An exposed strand edge poses an awkward chemical problem for a binder. Its backbone offers hydrogen bonds, but water can supply those too, so a partner must hold its own backbone in register while fitting the greasy and charged side chains nearby. The site here, on ferrous iron transport protein A from Vampirovibrio, was such an edge: the stretch from N54 to G60, flanked by a helix carrying A25, R28 and L29 and by a nonpolar patch around V43 and P47.

The target sequence: MQLLQADVGKTLFIRTIADPQAATAAIRLGISSGETVVLAAKVPGGPLVLQRGNVEIALGRDICKHIEVDAE

The starting design, a 92-residue minibinder: QLRKDLPRYSPDMGIRLDSKGPNPYSDLRVARPFKNVTEDDIVKALGVDPSKVEVEELPSDDPDKKRFLIRVRDISSDEARRVIDRLIDLAQ

All the structures and binding outcomes described here were computed, and none was measured. In the starting model, the binder's first strand and the loop before it paired with the target's edge. Its first helix lay against the nonpolar patch, and its other strands faced the target's helix.

The first trial looked at R32M, in the binder's second strand, and the predicted call was better binding. Neither arginine nor methionine made a steady contact with the target, and the only new feature was an unpromising one, binder R71 sitting near the like-charged target R28. The contacts did not explain the gain, but R32M was carried forward.

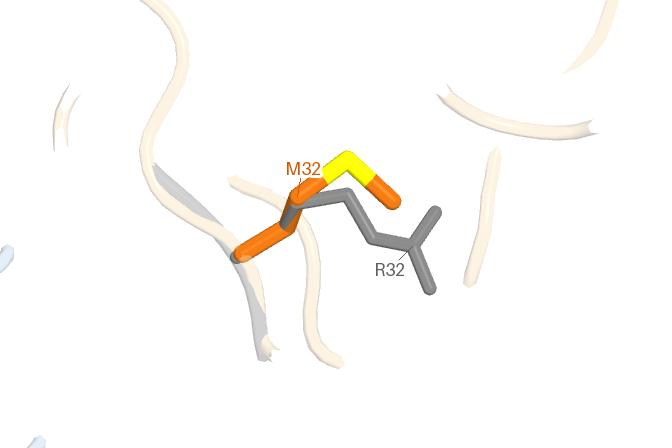
R32M, with the old side chain in gray and the new in orange; target residues, blue in these close-ups, are too distant to appear. These views use one predicted model apiece and draw its polar contacts as dashes; the text counts only contacts that most of the models share.

L17S versus the best design so far gave a large predicted advantage to the existing design. Binder L17, in the first strand, had paired its backbone with target E56, and with serine the complex could not be modelled with confidence. Serine has the same backbone groups, so the leucine side chain may have been holding the strand in position.

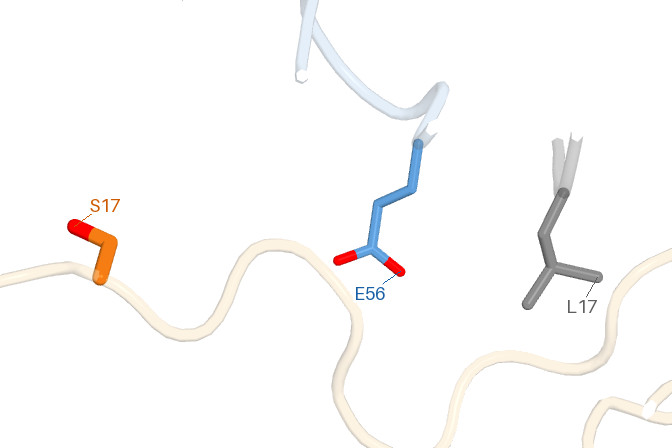
L17S beside target E56, with the variant laid onto the earlier design's pose.

The variant with Y9F and M13L, both in the loop before the first strand, was modelled as a much weaker binder. Binder Y9 had hydrogen bonded to the backbone of target G45 and rested against G45, G46 and P47. Phenylalanine, lacking the hydroxyl, touched V43 and P47 instead. L13 kept the backbone bond to target G60, but binder P11 lost its hold on target D62. The loop seemed to have shifted, and either change could have been responsible.

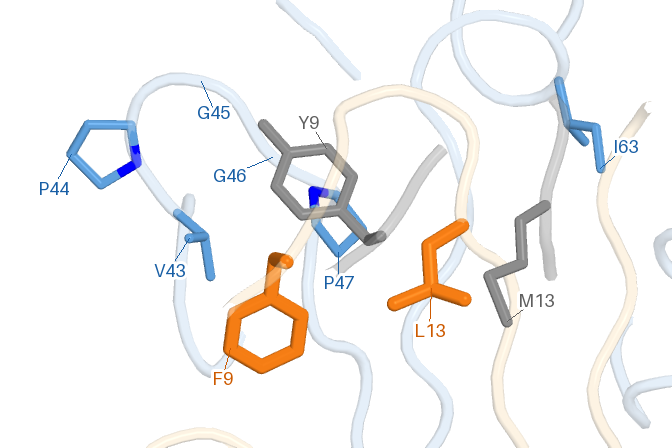
Y9F and M13L with target V43, P44, G45, G46, P47 and I63.

Computationally, the binder carrying I15R and S19A compared very unfavorably with the best design so far. These first-strand residues had made backbone bonds to target A58 and N54, respectively, and the variant had no reliable placement. A long, charged arginine may fit poorly where isoleucine sat, though the loss of the serine could also have mattered.

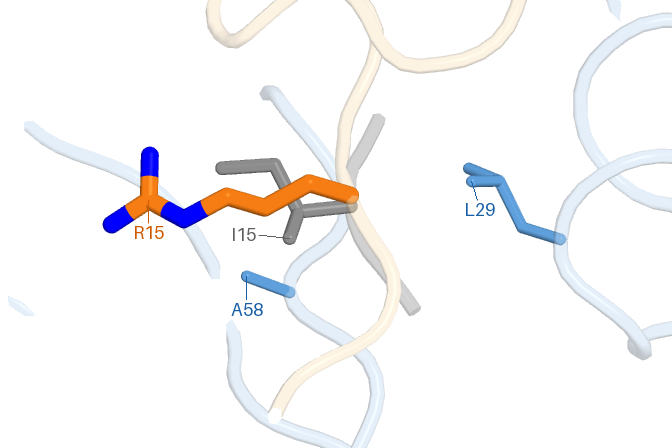
I15R with target L29 and A58.

With D18E and A31V, the binder was predicted to outperform the best design so far. In the first strand, E18 lay against target V55 just as aspartate had. In the second, V31 reached target A25 as well as L29, which alanine had already touched. Binder L58 and R67 also picked up contacts with target R28 and Q21, while binder P59 left T24. More nonpolar bulk against the helix is a plausible explanation, but neither change was tested alone, and both were kept.

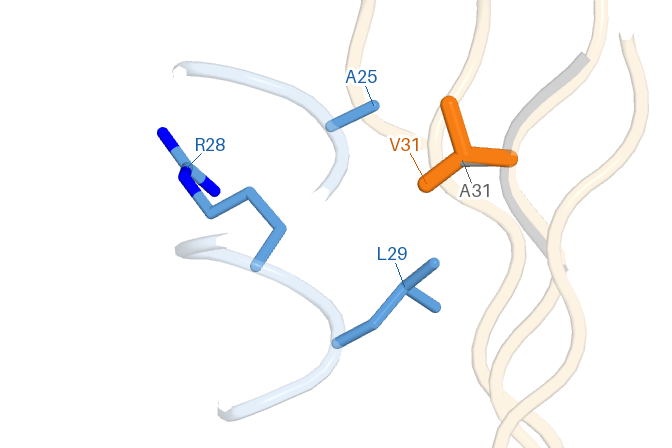
A31V with target A25, R28 and L29.

Next came L2I with M13P, and the predicted call was sharply reduced binding. Binder L2, in the first helix, had lain across target E56, I57 and A58, while M13 had bonded to the backbone of G60. No convincing complex emerged. Proline lacks an amide hydrogen and restricts the backbone, making it a natural suspect, although a branched isoleucine might also have disturbed the helix.

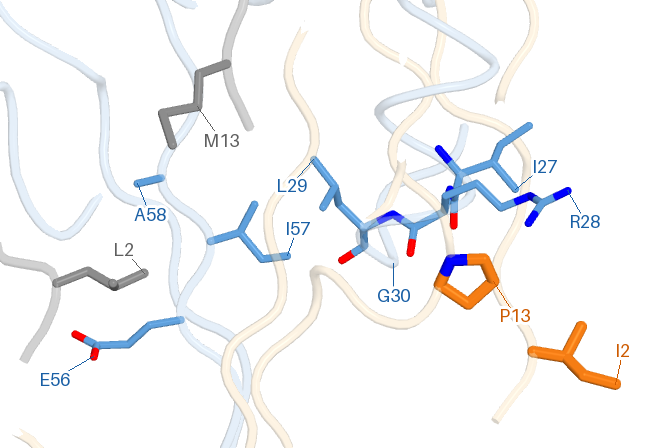
L2I and M13P laid onto the earlier design's pose, with target I27 to G30 and E56 to A58.

D12N with R67K, set against the best design so far, came out as a predicted tie. Binder loop position 12 only grazed target D62 and I63 with either side chain. In the fourth strand, lysine gave up arginine's hydrogen bond to the backbone of target Q21, suggesting that this bond contributed little. The pair was not adopted.

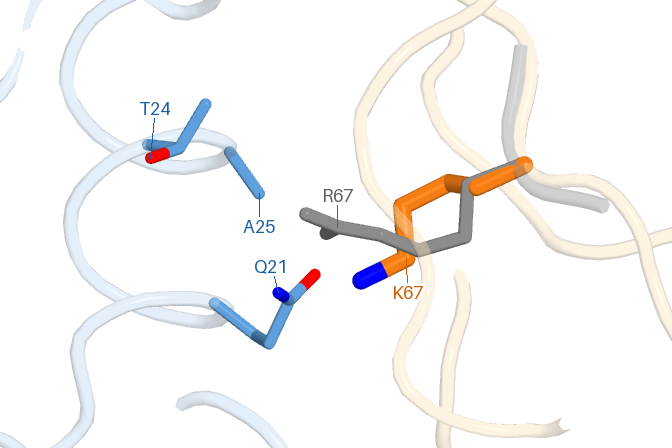
R67K with target Q21, T24 and A25.

The E56R variant, altered in the binder's third strand, seemed no different as a binder in the model. Binder E56 had formed a salt bridge with target R28, and the change put two positive charges side by side. Perhaps water screened these flexible side chains enough that neither attraction nor repulsion counted for much. The glutamate stayed.

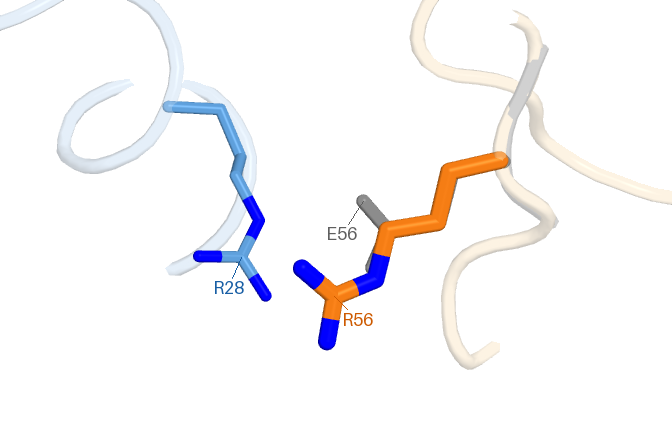
The binder's E56R beside target R28.

In the calculations, the binder carrying I15V and R16Q compared favorably with the best design so far. V15 preserved the backbone bond to target A58. Q16 lay against target L29, V55 and I57 as arginine had, and added a hydrogen bond to the backbone of L29. Binder Y9 moved from target G45 and G46 toward A58, which binder L2 no longer touched. A neutral side chain may suit the greasy surroundings of position 16 better, but the smaller valine could share the credit. Both changes were carried forward.

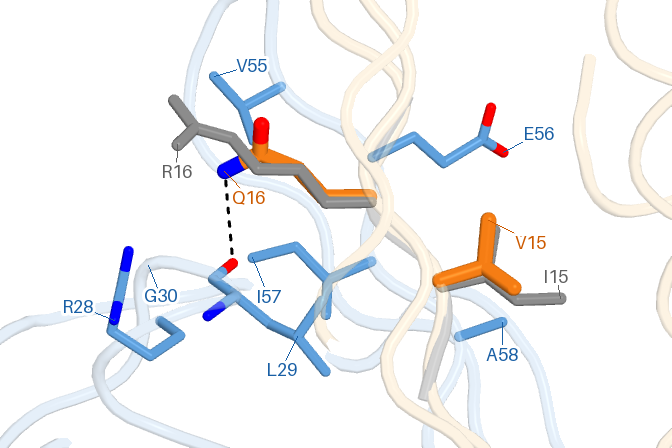
R16Q and I15V with target R28 to G30 and V55 to A58.

With L6P and D61A, the binder was predicted to perform like the best design so far. In the first helix, proline kept leucine's contact with target V43 but lost P47 and V49, while binder L2 regained A58. In a binder loop, A61 still bonded to target Q21 through its backbone, which needs no carboxylate. Neither change was kept.

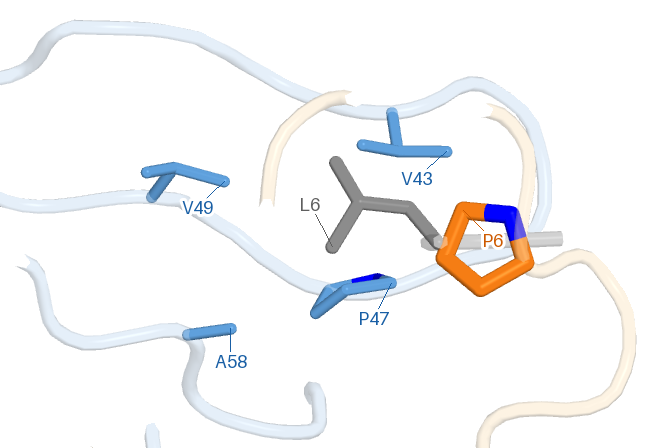
L6P with target V43, P47, V49 and A58.

The next trial looked at M13T with L17F, and the prediction was reduced binding. Both binder residues kept their backbone bonds, to target G60 and E56 respectively, and binder L2 lost contact with target I57. That small difference hardly explained the result. One or both new side chains may have fitted the binder's own structure less well.

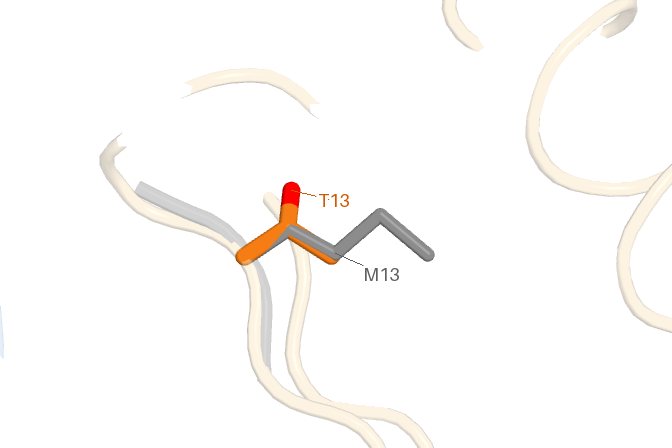
M13T, with no target residue close enough to be drawn.

D61N versus the best design so far was a computed tie, and it was not adopted. Asparagine touched target Q21 and bonded to it through the backbone, just as aspartate and alanine had. The charge at this binder position appeared unimportant.

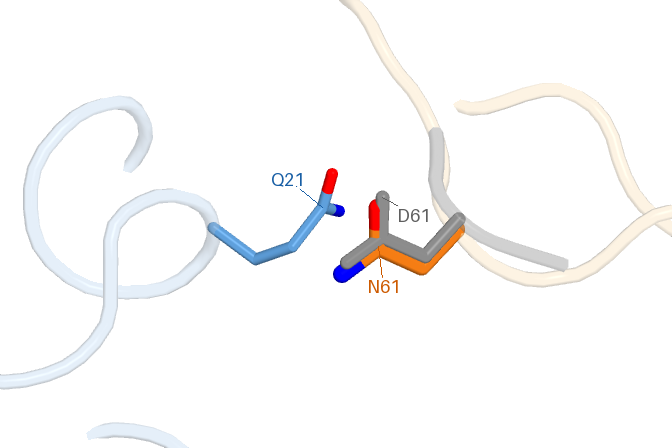
D61N beside target Q21.

The variant with R3Q and L6E, both in the first helix, was modelled as binding about equally well and was set aside. Binder position 3 only brushed the target before and after. E6 still lay against target V43 and P47, presumably through its methylene groups, but lost V49. As with proline, position 6 seemed forgiving.

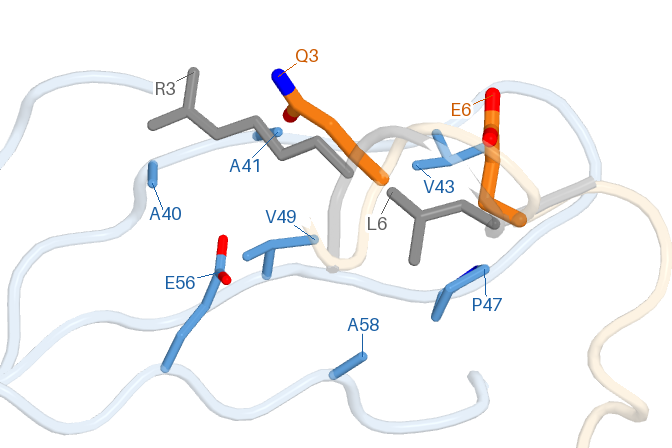
L6E and R3Q with target A40, A41, V43, P47, V49, E56 and A58.

Computationally, the binder carrying Q16L bound comparably to the best design so far. Leucine covered the same target residues, L29, V55 and I57, without the hydrogen bond to L29. That bond was apparently dispensable, or extra nonpolar contact made up for it. Glutamine was retained.

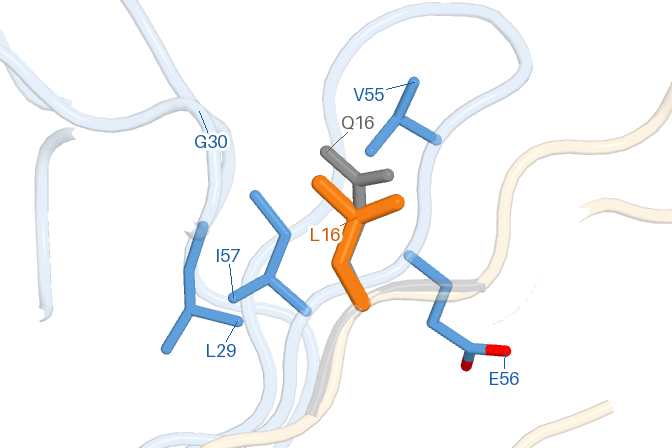
Q16L with target L29, G30, V55, E56 and I57.

With M13D alone, the binder was predicted to underperform the best design so far by a wide margin. Methionine had bonded to target G60 through its backbone, and with aspartate no dependable pose was found. Here the side chain at 13 was isolated as the cause. A short, charged group may be unable to support the loop as the long, nonpolar methionine did.

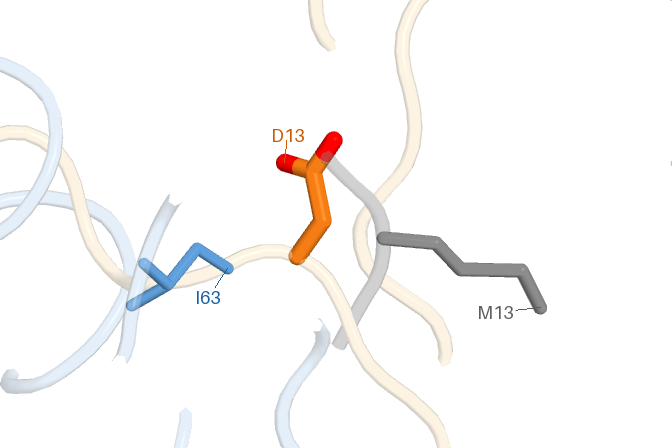
M13D near target I63, with the variant laid onto the earlier design's pose.

For D12Y with R29D, the predicted call was weaker binding. Binder Y12 settled against target D62, which aspartate had only skimmed. In the second strand, D29 lost arginine's hydrogen bond to the backbone of target R28 and scarcely reached the helix. Aspartate cannot donate that bond, which may explain the decline, though the tyrosine cannot be ruled out.

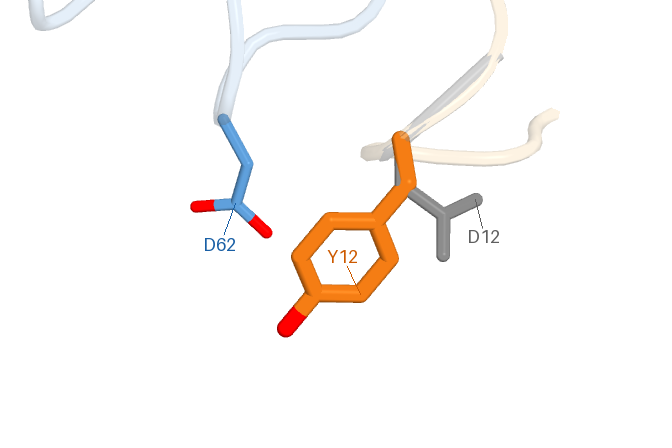
D12Y beside target D62.

V31F against the best design so far ended in a predicted tie. The ring kept valine's contacts with target A25 and L29 and extended to I63. There was evidently room for it, but the added contact brought no modelled benefit, so valine stayed.

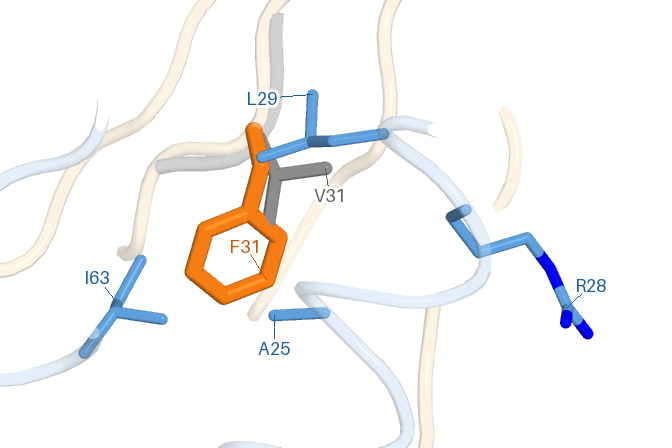
V31F with target A25, R28, L29 and I63.

The variant with Q1R and M13W appeared in the model to be a weaker binder. The binder's first residue only grazed target E56 in either form, and W13 kept the backbone bond to G60. Binder Y9 slid from target A58 back toward G45 and G46. Tryptophan's bulk may have nudged the loop, although its effect was not separated from that of Q1R.

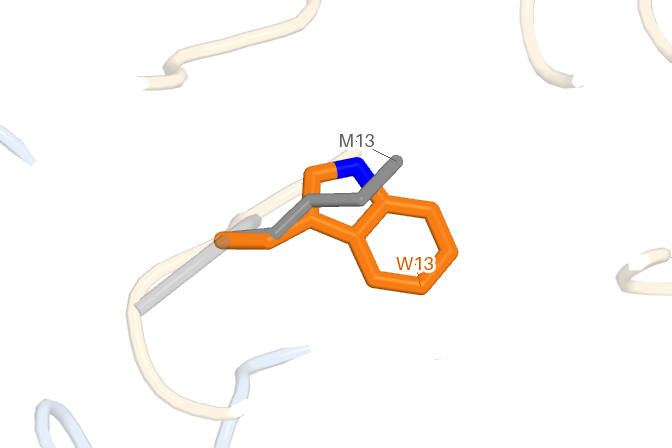
M13W, with no target residue near enough to be shown.

The best design overall carried I15V, R16Q, D18E, A31V and R32M. It was predicted to bind far better than the starting design, with a confidently modelled interface.

Its sequence: QLRKDLPRYSPDMGVQLESKGPNPYSDLRVVMPFKNVTEDDIVKALGVDPSKVEVEELPSDDPDKKRFLIRVRDISSDEARRVIDRLIDLAQ

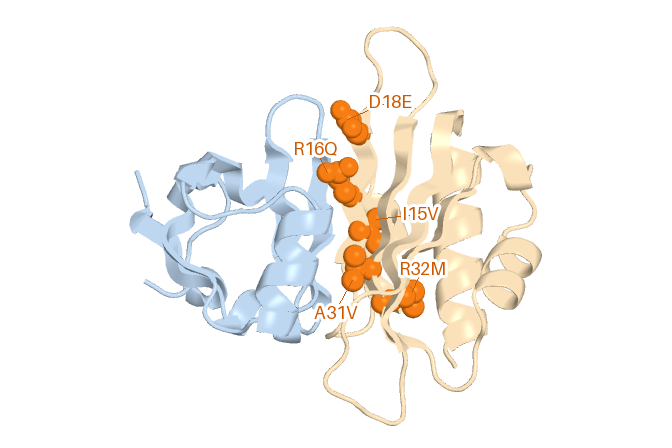
The final complex, with the target in pale blue, the binder in pale orange and the side chains that differ from the start as orange spheres.

Above all, the predictions favor a binder that preserves backbone pairing with the target's edge, from binder P11, M13, V15, L17 and S19 to target R61 and D62, G60, A58, E56 and N54, respectively. The side chains behind those bonds seem to matter too. Methionine at 13 and leucine at 17 are the safest choices: aspartate at 13 and serine at 17 were each very costly alone, and every paired change involving either position also lost ground. Position 15 is best kept branched and nonpolar, with arginine a suspect to avoid.

Around that strand, the models favor a neutral glutamine or leucine at binder position 16, over target L29, V55 and I57, and a nonpolar residue at 31, against A25 and L29, where valine is enough. E18 and M32 belong to the best design, though the former was never isolated and the latter's benefit is unexplained. Binder L2, Y9 and R29 are worth keeping, with the caveat that each was changed only alongside another residue. Binder positions 3, 6, 56, 61 and 67 tolerated the substitutions tried, so tuning charges there, even the salt bridge to target R28, is expected to offer little.